User: The target is the STAS domain-containing protein from Shewanella: MSKDAIGFGSELTIRNIQDAHHLLSDKLHQNQPLVLDLSGLIKADTAGAQLLFLTYLHCQQQAIPLHWLGTSPELAGQLAALGIMIPGLGSEQ
The starting antibody Fv, numbered sequentially along each chain (HC and LC): VH: QVQLQESGPGLVKPSETLSLTCTVSGGSVSLNDSSWIRQPPGKGLEWIGYISPDGSTNYNPSLKSRVTISVDTAKNQFSLNLNSVTAADTAVYYCARGAIILYPTLILYSALGVWGQGTPVTVSS VL: DIVMTQSPLSLPVTPGEPASMSCRSSQSLLDSLGVNLLDWYLQKPGQSPQLLIYLASFRASGVSDRFSGSGSGTNFTLKISRVEAEDVGVYYCMQSFQSTRTFGPGTKVDIK

Predicted complex (target, then binder):
């Protein structure tokens, strides 16, 4: 089950956003539950945070279950700057 | 970091309209719910209402006939108008920004994550 | 409208000791997905309120792990494991189950 989780490597930024978007789009076309592994991210920017938010919106609109794994203080900080919170993302649960 | 700042007159005469503006910096007023809360001297918090990004409004039923909350996206501001004020409307007025909470499989729009510093308003002759 | 009550209204505390306060709602705040739509705020003397706990049990960013929230349905508890001087202020709960939000009356925490 966790082997099917999508990870983005060490960053989710404008520099890799097109690759990240492509990876997510491929998975979403399968119309199956989406599991994101966020634990490996040590770099994130506003573009990365916005892609994650838009992925949530799409999954909610299409009734696709979305779950996440791990913590990422950097991504949590970028999301917080946009007024977005993920329970538990910034610290251990 | 998103910041909110209330502005408007600190003194309003009875029967007139109280008009306050909240300026949003570090974020867009169009992304989150925009709320007003007040606190009469020595008393607790009273929720006034909010406006959502889609323009829908929800108001405290006890104030609903006198309250309008609106957004000016060009100025990145939202506003409160409270008509026909009395001494009972004397309070510190706060603006606040609703958080977007990404819960598994769900987006919630509930918690008041960012608050302005508050602006005191006195209703007096 | 959902009526929120809090007890005690005044809570004298001793630094270093635990403290606990409660919030009750006139109807359940538990939504169909099992999420409790109850938040806690602290207003320190002379300051604006700040979010402490959201969805009954999740700490807001930057909030000390000395604070914990629990409860479900109509009964909720906020605990401070070891009270510090900067914890003085008024603690409010707020329900967001209805679009028409309501605050509780507050619990005023003061050092004995």
């Amino acid at each position: 089950m966790s082997k099917d989780a999508i990870g983005f490597g060490s960053e989710l930024t404008i520099r890799n956003i097109q690759d990240a978007h492509h990876l997510l789009s491929d998975k979403l076309h399968q119309n199956q539950p989406l599991v994101l592994d966020l634990s490996g991210l040590i770099k994130a920017d506003t573009a990365g945070a916005q892609l994650l938010f838009l992925t949530y919106l799409h999954c909610q609109q299409q009734a696709i279950p979305l779950h996440w794994l791990g913590t990422s203080p950097e991504l949590a900080g970028q999301l917080a700057a946009l007024g977005i919170m993920i329970p538990g993302l910034g610290s251990e649960q | 970091q998103v910041q909110l700042q209330e502005s408007g007159p600190g003194l309003v005469k009875p029967s007139e309209t109280l008009s306050l503006t909240c300026t949003v910096s570090g974020g867009s007023v169009s992304l989150n719910d925009s709320s007003w809360i007040r606190q009469p001297p020595g008393k607790g918090l009273e929720w006034i209402g909010y406006i959502s990004p889609d323009g829908s409004t929800n108001y405290n039923p006890s104030l609903k006939s006198r309250v309008t909350i609106s957004v000016d996206t060009a100025k990145n501001q939202f506003s409160l108008n409270l008509n026909s004020v009395t001494a009972a409307d004397t309070a510190v007025y706060y603006c606040a920004r609703g958080a977007i909470i990404l819960y598994p499989t769900l987006i919630l729009y509930s918690a008041l994550g960012v608050w302005g510093q508050g602006t005191p308003v006195t209703v007096s002759s | 409208d959902i009526v929120m009550t809090q007890s005690p209204l005044s809570l004298p505390v001793t630094p270093g000791e635990p403290a606990s306060m409660s919030c009750r709602s006139s109807q359940s705040l538990l939504d169909s997905l099992g999420v409790n739509l109850l938040d806690w705020y602290l207003q320190k003397p002379g300051q604006s309120p700040q979010l402490l706990i959201y969805l009954a049990s999740f700490r807001a960013s930057g909030v000390s792990d000395r604070f914990s929230g629990s409860g479900s349905g109509t009964n909720f508890t906020l605990k401070i494991s070891r009270v510090e001087a900067e914890d003085v202020g008024v603690y409010y709960c707020m329900q967001s189950f209805q679009s028409t939000r309501t605050f509780g009356p507050g619990t005023k925490v003061d050092i004995k």

Expert: All structures and binding effects here come from computation, not measurement.

User: What is the predicted verdict on LC S99T: tighter, looser or the same?

Expert: About the same. Neither serine nor the slightly bulkier threonine keeps contact with the target from this CDR-L3 position. The starting design remains the baseline.

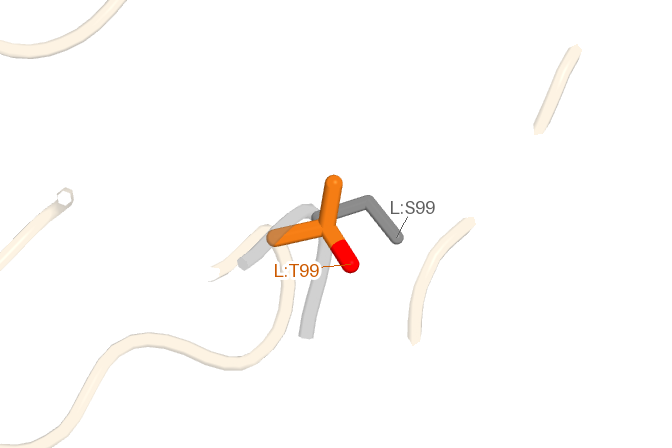
LC S99T has no target residue close enough to draw; close-ups show old side chains gray, new ones orange and target residues blue. These views use one predicted model apiece and draw its polar contacts as dashes; the discussion ignores those that don't recur across predictions.

User: Is HC T105G a predicted downgrade?

Expert: No, a large upgrade, and it becomes the baseline. In CDR-H3, T105 hydrogen-bonds to the backbone of target L66, whereas G105 bonds through its backbone to target Q60. HC L106 also bonds to Q60, and HC L102 gains packing and a backbone hydrogen bond with target W68. Glycine's flexibility probably lets the loop settle better, outweighing lost packing of HC I100 on target I84 and HC I107 on target Y56.

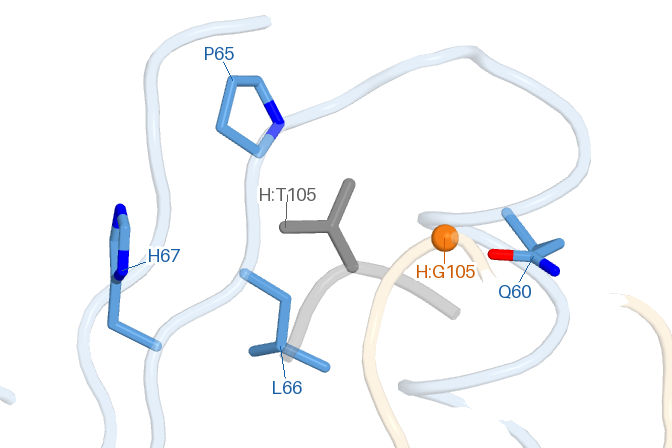
HC T105G is shown with target Q60, P65, L66 and H67.

User: Could HC N32W with HC L102V give a tighter hold?

Expert: No, the predicted hold is far looser. In the baseline, N32 in CDR-H1 hydrogen-bonds to the backbone of target G83, while L102 nestles among target F53, Y56, W68, I84 and I86. The variant cannot be placed reliably. Tryptophan may crowd its site and valine may underfill the hydrophobic pocket, but their effects cannot be separated.

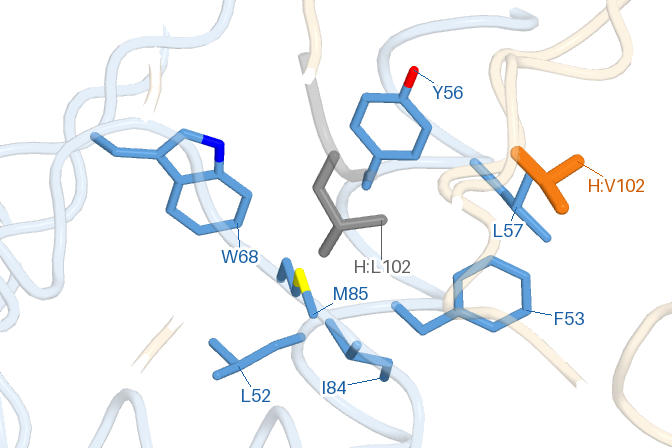
HC L102V is shown with target residues including F53, Y56, W68 and I84.

User: How does binding shift, if at all, with HC G105H?

Expert: Sharply downward in the prediction. G105 bonds to target Q60, while the histidine variant has no dependable pose. With threonine also inferior, this turn seems to need glycine's small size or backbone freedom.

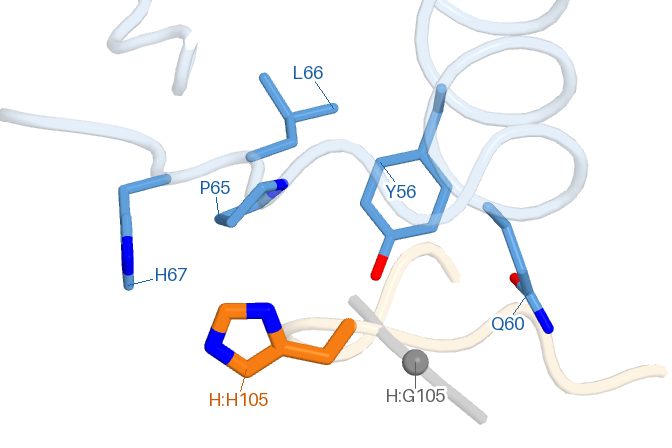
HC G105H is shown with target Y56, Q60, P65, L66 and H67.

User: Does the variant with HC L102E and HC L106I lose affinity?

Expert: Yes, predicted affinity falls steeply. L102 fills the hydrophobic pocket and the L106 backbone bonds to target Y56 and Q60, but no convincing arrangement emerges after the changes. Burying a charge at 102 is likely costly, though isoleucine's branching could also distort the loop.

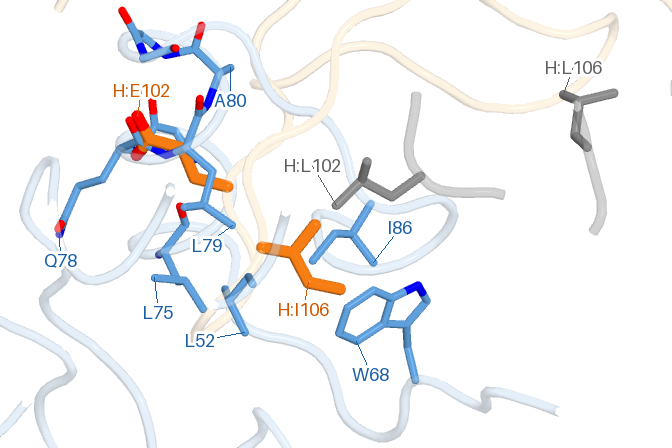
HC L102E and L106I are shown with target residues including L52, W68, L82 and I86.

User: If I introduce HC A99V and HC Y103P, does binding go down?

Expert: Yes, it is predicted to drop a long way. These CDR-H3 residues normally rest on target M85 and P87 respectively, and the Y103 backbone bonds to target Y56. The variant's pose is uncertain. Proline restricts the backbone and removes its NH, and valine adds bulk, so either could be responsible.

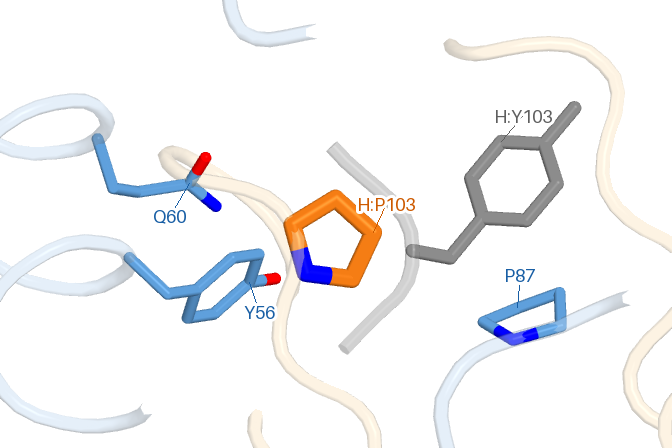
HC Y103P is shown with target Y56, Q60 and P87.

User: What is the verdict on HC G113D with LC F58Y?

Expert: Tighter, by prediction, and both changes enter the baseline. In CDR-H3, G113 only grazes target M85, while aspartate sits against it. In CDR-L2, tyrosine keeps phenylalanine's contact with target P87 and extends to G88. HC R97 gains a hydrogen bond to the backbone of target A80, although HC V2 loses its bond to target A81 and LC D65 nears the like-charged target E92. Broader coverage of the target loop may explain the gain, but neither change can take sole credit.

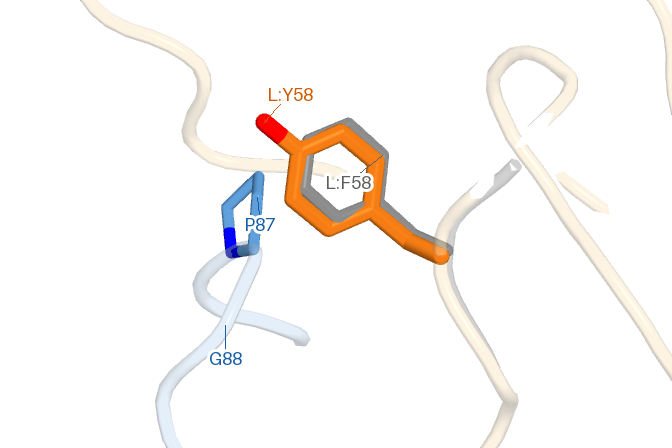
LC F58Y is shown with target P87 and G88.

User: Should HC P104G with LC Y58F be considered a downgrade?

Expert: Yes, a large predicted downgrade. P104, in CDR-H3, lies against target L66 and W68, while glycine instead makes a backbone bond to target Y56. HC L102 loses W68, HC G105 loses target Q60, and LC F58 no longer reaches target G88. Proline's ring may brace the loop, though the reversion could contribute too.

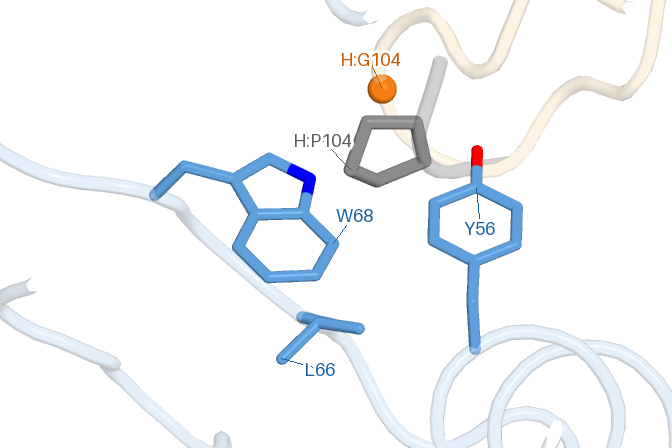
HC P104G is shown with target Y56, L66 and W68.

User: Could HC P104E with LC R101Y tighten the hold?

Expert: No, the modelled hold is looser. Glutamate gives up proline's packing and merely brushes target Y56. Again HC L102 loses target W68, and HC G105 switches from target Q60 to Y56. LC 101, in CDR-L3, makes no lasting contact as either residue.

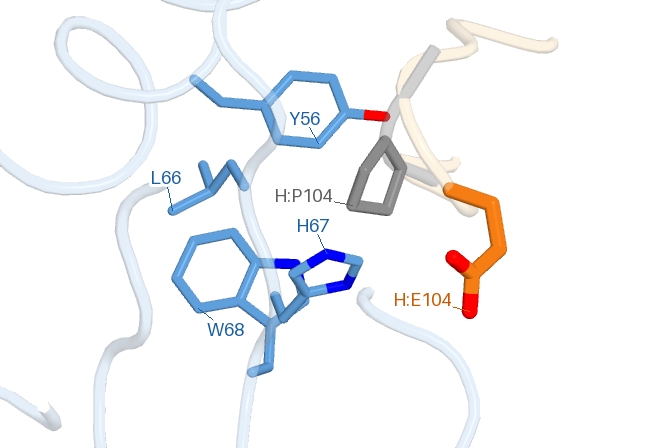
HC P104E is shown with target Y56, L66, H67 and W68.

User: How does binding shift with HC P104E alone?

Expert: Far downward, as computed. E104 makes a backbone bond to target Y56, but proline's packing goes, along with the same HC L102 and G105 contacts. Both glycine and glutamate lack the rigid, nonpolar ring that seems to suit target L66 and W68. The contacts do not explain why the loss is milder alongside LC R101Y.

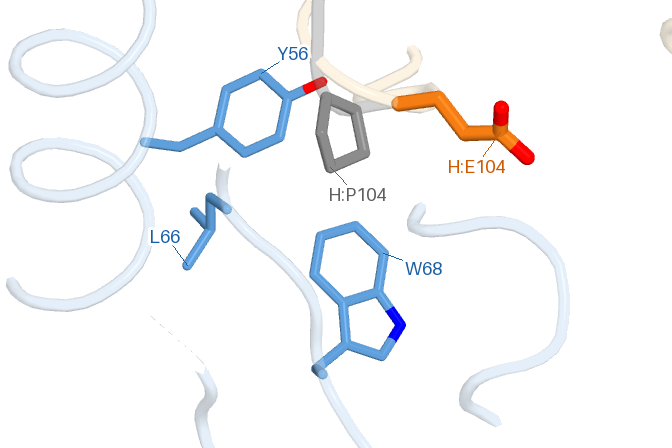
HC P104E is shown with target Y56, L66 and W68.

User: Does HC S110G with LC L33D cost affinity?

Expert: Yes, a great deal of predicted affinity is lost. Neither position, in CDR-H3 and CDR-L1 respectively, steadily touches the target before or after. Yet HC L102 loses its bond to target W68, HC P104 leaves target L66, and HC L106 releases target Q60. One or both original residues may support CDR-H3 indirectly.

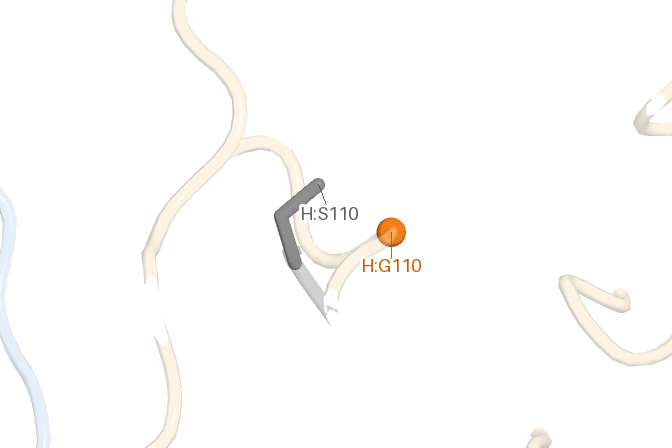
HC S110G is shown, with no target residue close enough to draw.

User: If I introduce HC D54S, does binding go down?

Expert: Yes, it drops heavily in the prediction. This CDR-H2 position has no stable target contact as aspartate or serine, but HC L106 loses target Q60 and HC D113 leaves target M85. The effect appears indirect, and its cause is unclear.

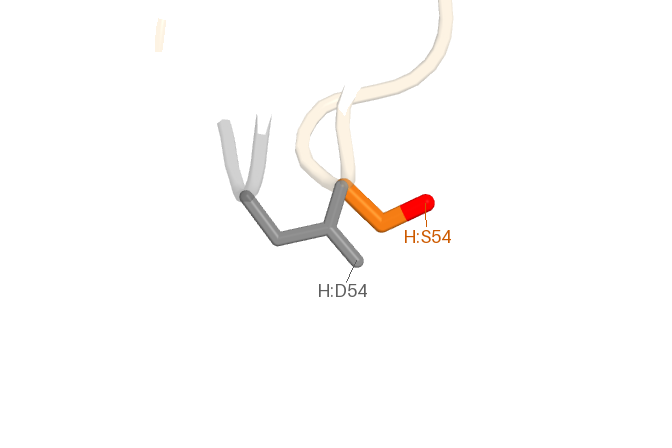
HC D54S is shown, with no target residue close enough to draw.

User: Is LC F97L tighter, looser or the same?

Expert: Predicted binding is about the same, so the baseline stays. One hydrophobic residue replaces another in CDR-L3, and neither engages the target.

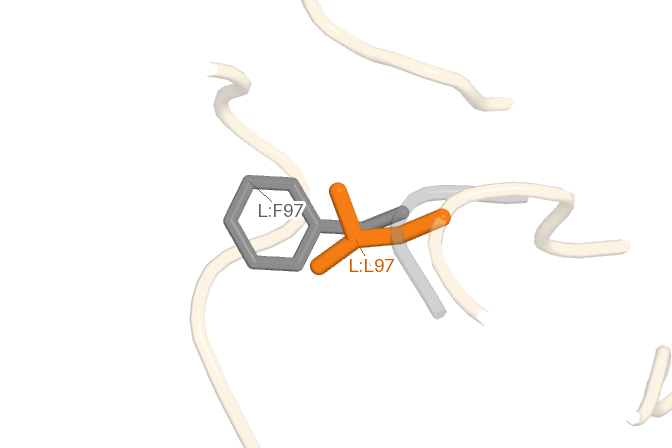
LC F97L is shown, with no target residue close enough to draw.

User: Is LC D31N with LC R101Y a downgrade?

Expert: Yes, a large one is predicted. Neither site holds onto the target before or after, yet HC L102 loses target W68 and HC P104 loses target L66. The pairing leaves open which change disturbs CDR-H3.

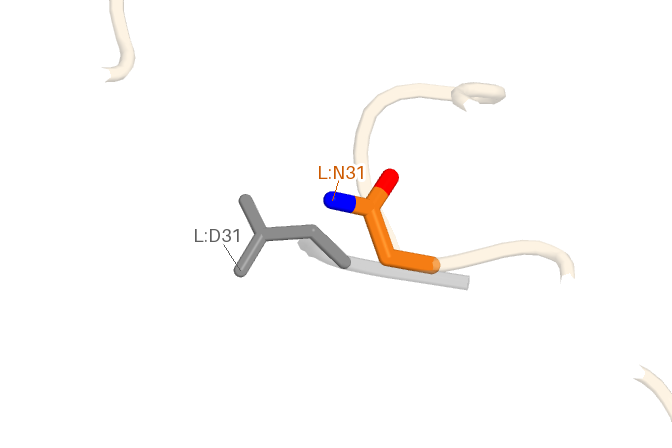
LC D31N is shown, with no target residue close enough to draw.

User: Could HC N58Y with LC F97L give a tighter hold?

Expert: No, the computed hold stays similar. Tyrosine's larger ring in CDR-H2 finds no steady target contact, just like asparagine, and LC 97 again stays clear. Neither change is kept.

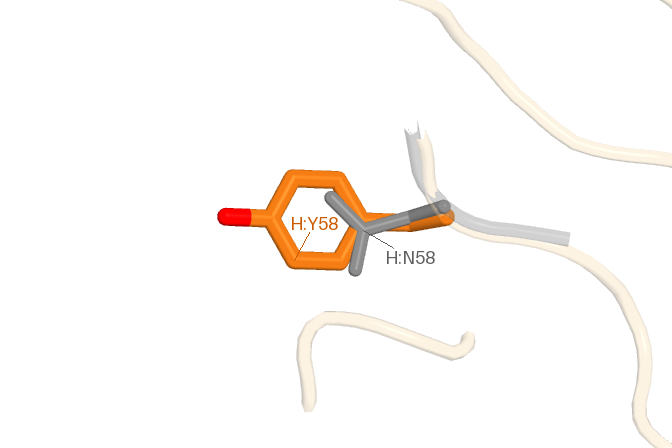
HC N58Y is shown, with no target residue close enough to draw.

User: How does binding shift with LC D31N alone?

Expert: Steeply downward in the prediction, so this CDR-L1 change is damaging without LC R101Y. Neither residue steadily contacts the target, but the same W68 and L66 contacts vanish, and new ones from LC Y58 and R59 to target Q93 do not compensate. Aspartate's charge may help position CDR-H3.

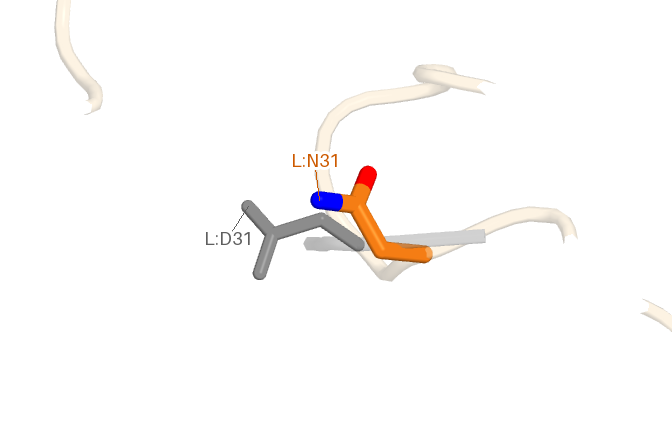
LC D31N is shown, with no target residue close enough to draw.

User: Which design is best overall?

Expert: The one carrying HC T105G, HC G113D and LC F58Y, predicted to bind far better than the start, with a confidently modelled interface: VH: QVQLQESGPGLVKPSETLSLTCTVSGGSVSLNDSSWIRQPPGKGLEWIGYISPDGSTNYNPSLKSRVTISVDTAKNQFSLNLNSVTAADTAVYYCARGAIILYPGLILYSALDVWGQGTPVTVSS VL: DIVMTQSPLSLPVTPGEPASMSCRSSQSLLDSLGVNLLDWYLQKPGQSPQLLIYLASYRASGVSDRFSGSGSGTNFTLKISRVEAEDVGVYYCMQSFQSTRTFGPGTKVDIK

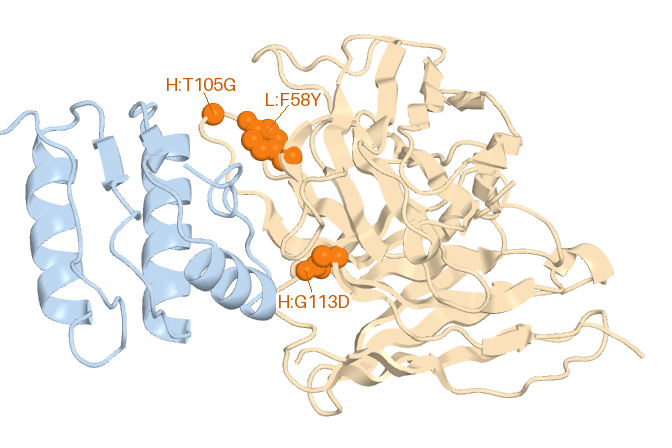
The final complex shows the target in pale blue, the binder in pale orange and the changed side chains as orange spheres.

User: What does this target want from a binder?

Expert: The predictions favor a precisely shaped, largely hydrophobic CDR-H3. HC I100 and L102 pair backbone to backbone with the target's G83–M85 stretch, and L102 fills the pocket formed by target F53, Y56, W68, I84 and I86. Proline suits HC 104, against target L66 and W68, and glycine suits HC 105, where the neighboring backbone bonds to target Y56 and Q60. Target M85, P87 and G88 are covered by HC A99, I101, Y103 and D113 and LC Y54 and Y58, with D113 and Y58 favored as a pair.

The predictions argue against side chains at HC 105, losing proline at HC 104 and, less certainly, shrinking or charging HC 102. They also favor keeping aspartate at HC 54 and LC 31, even though neither steadily touches the target.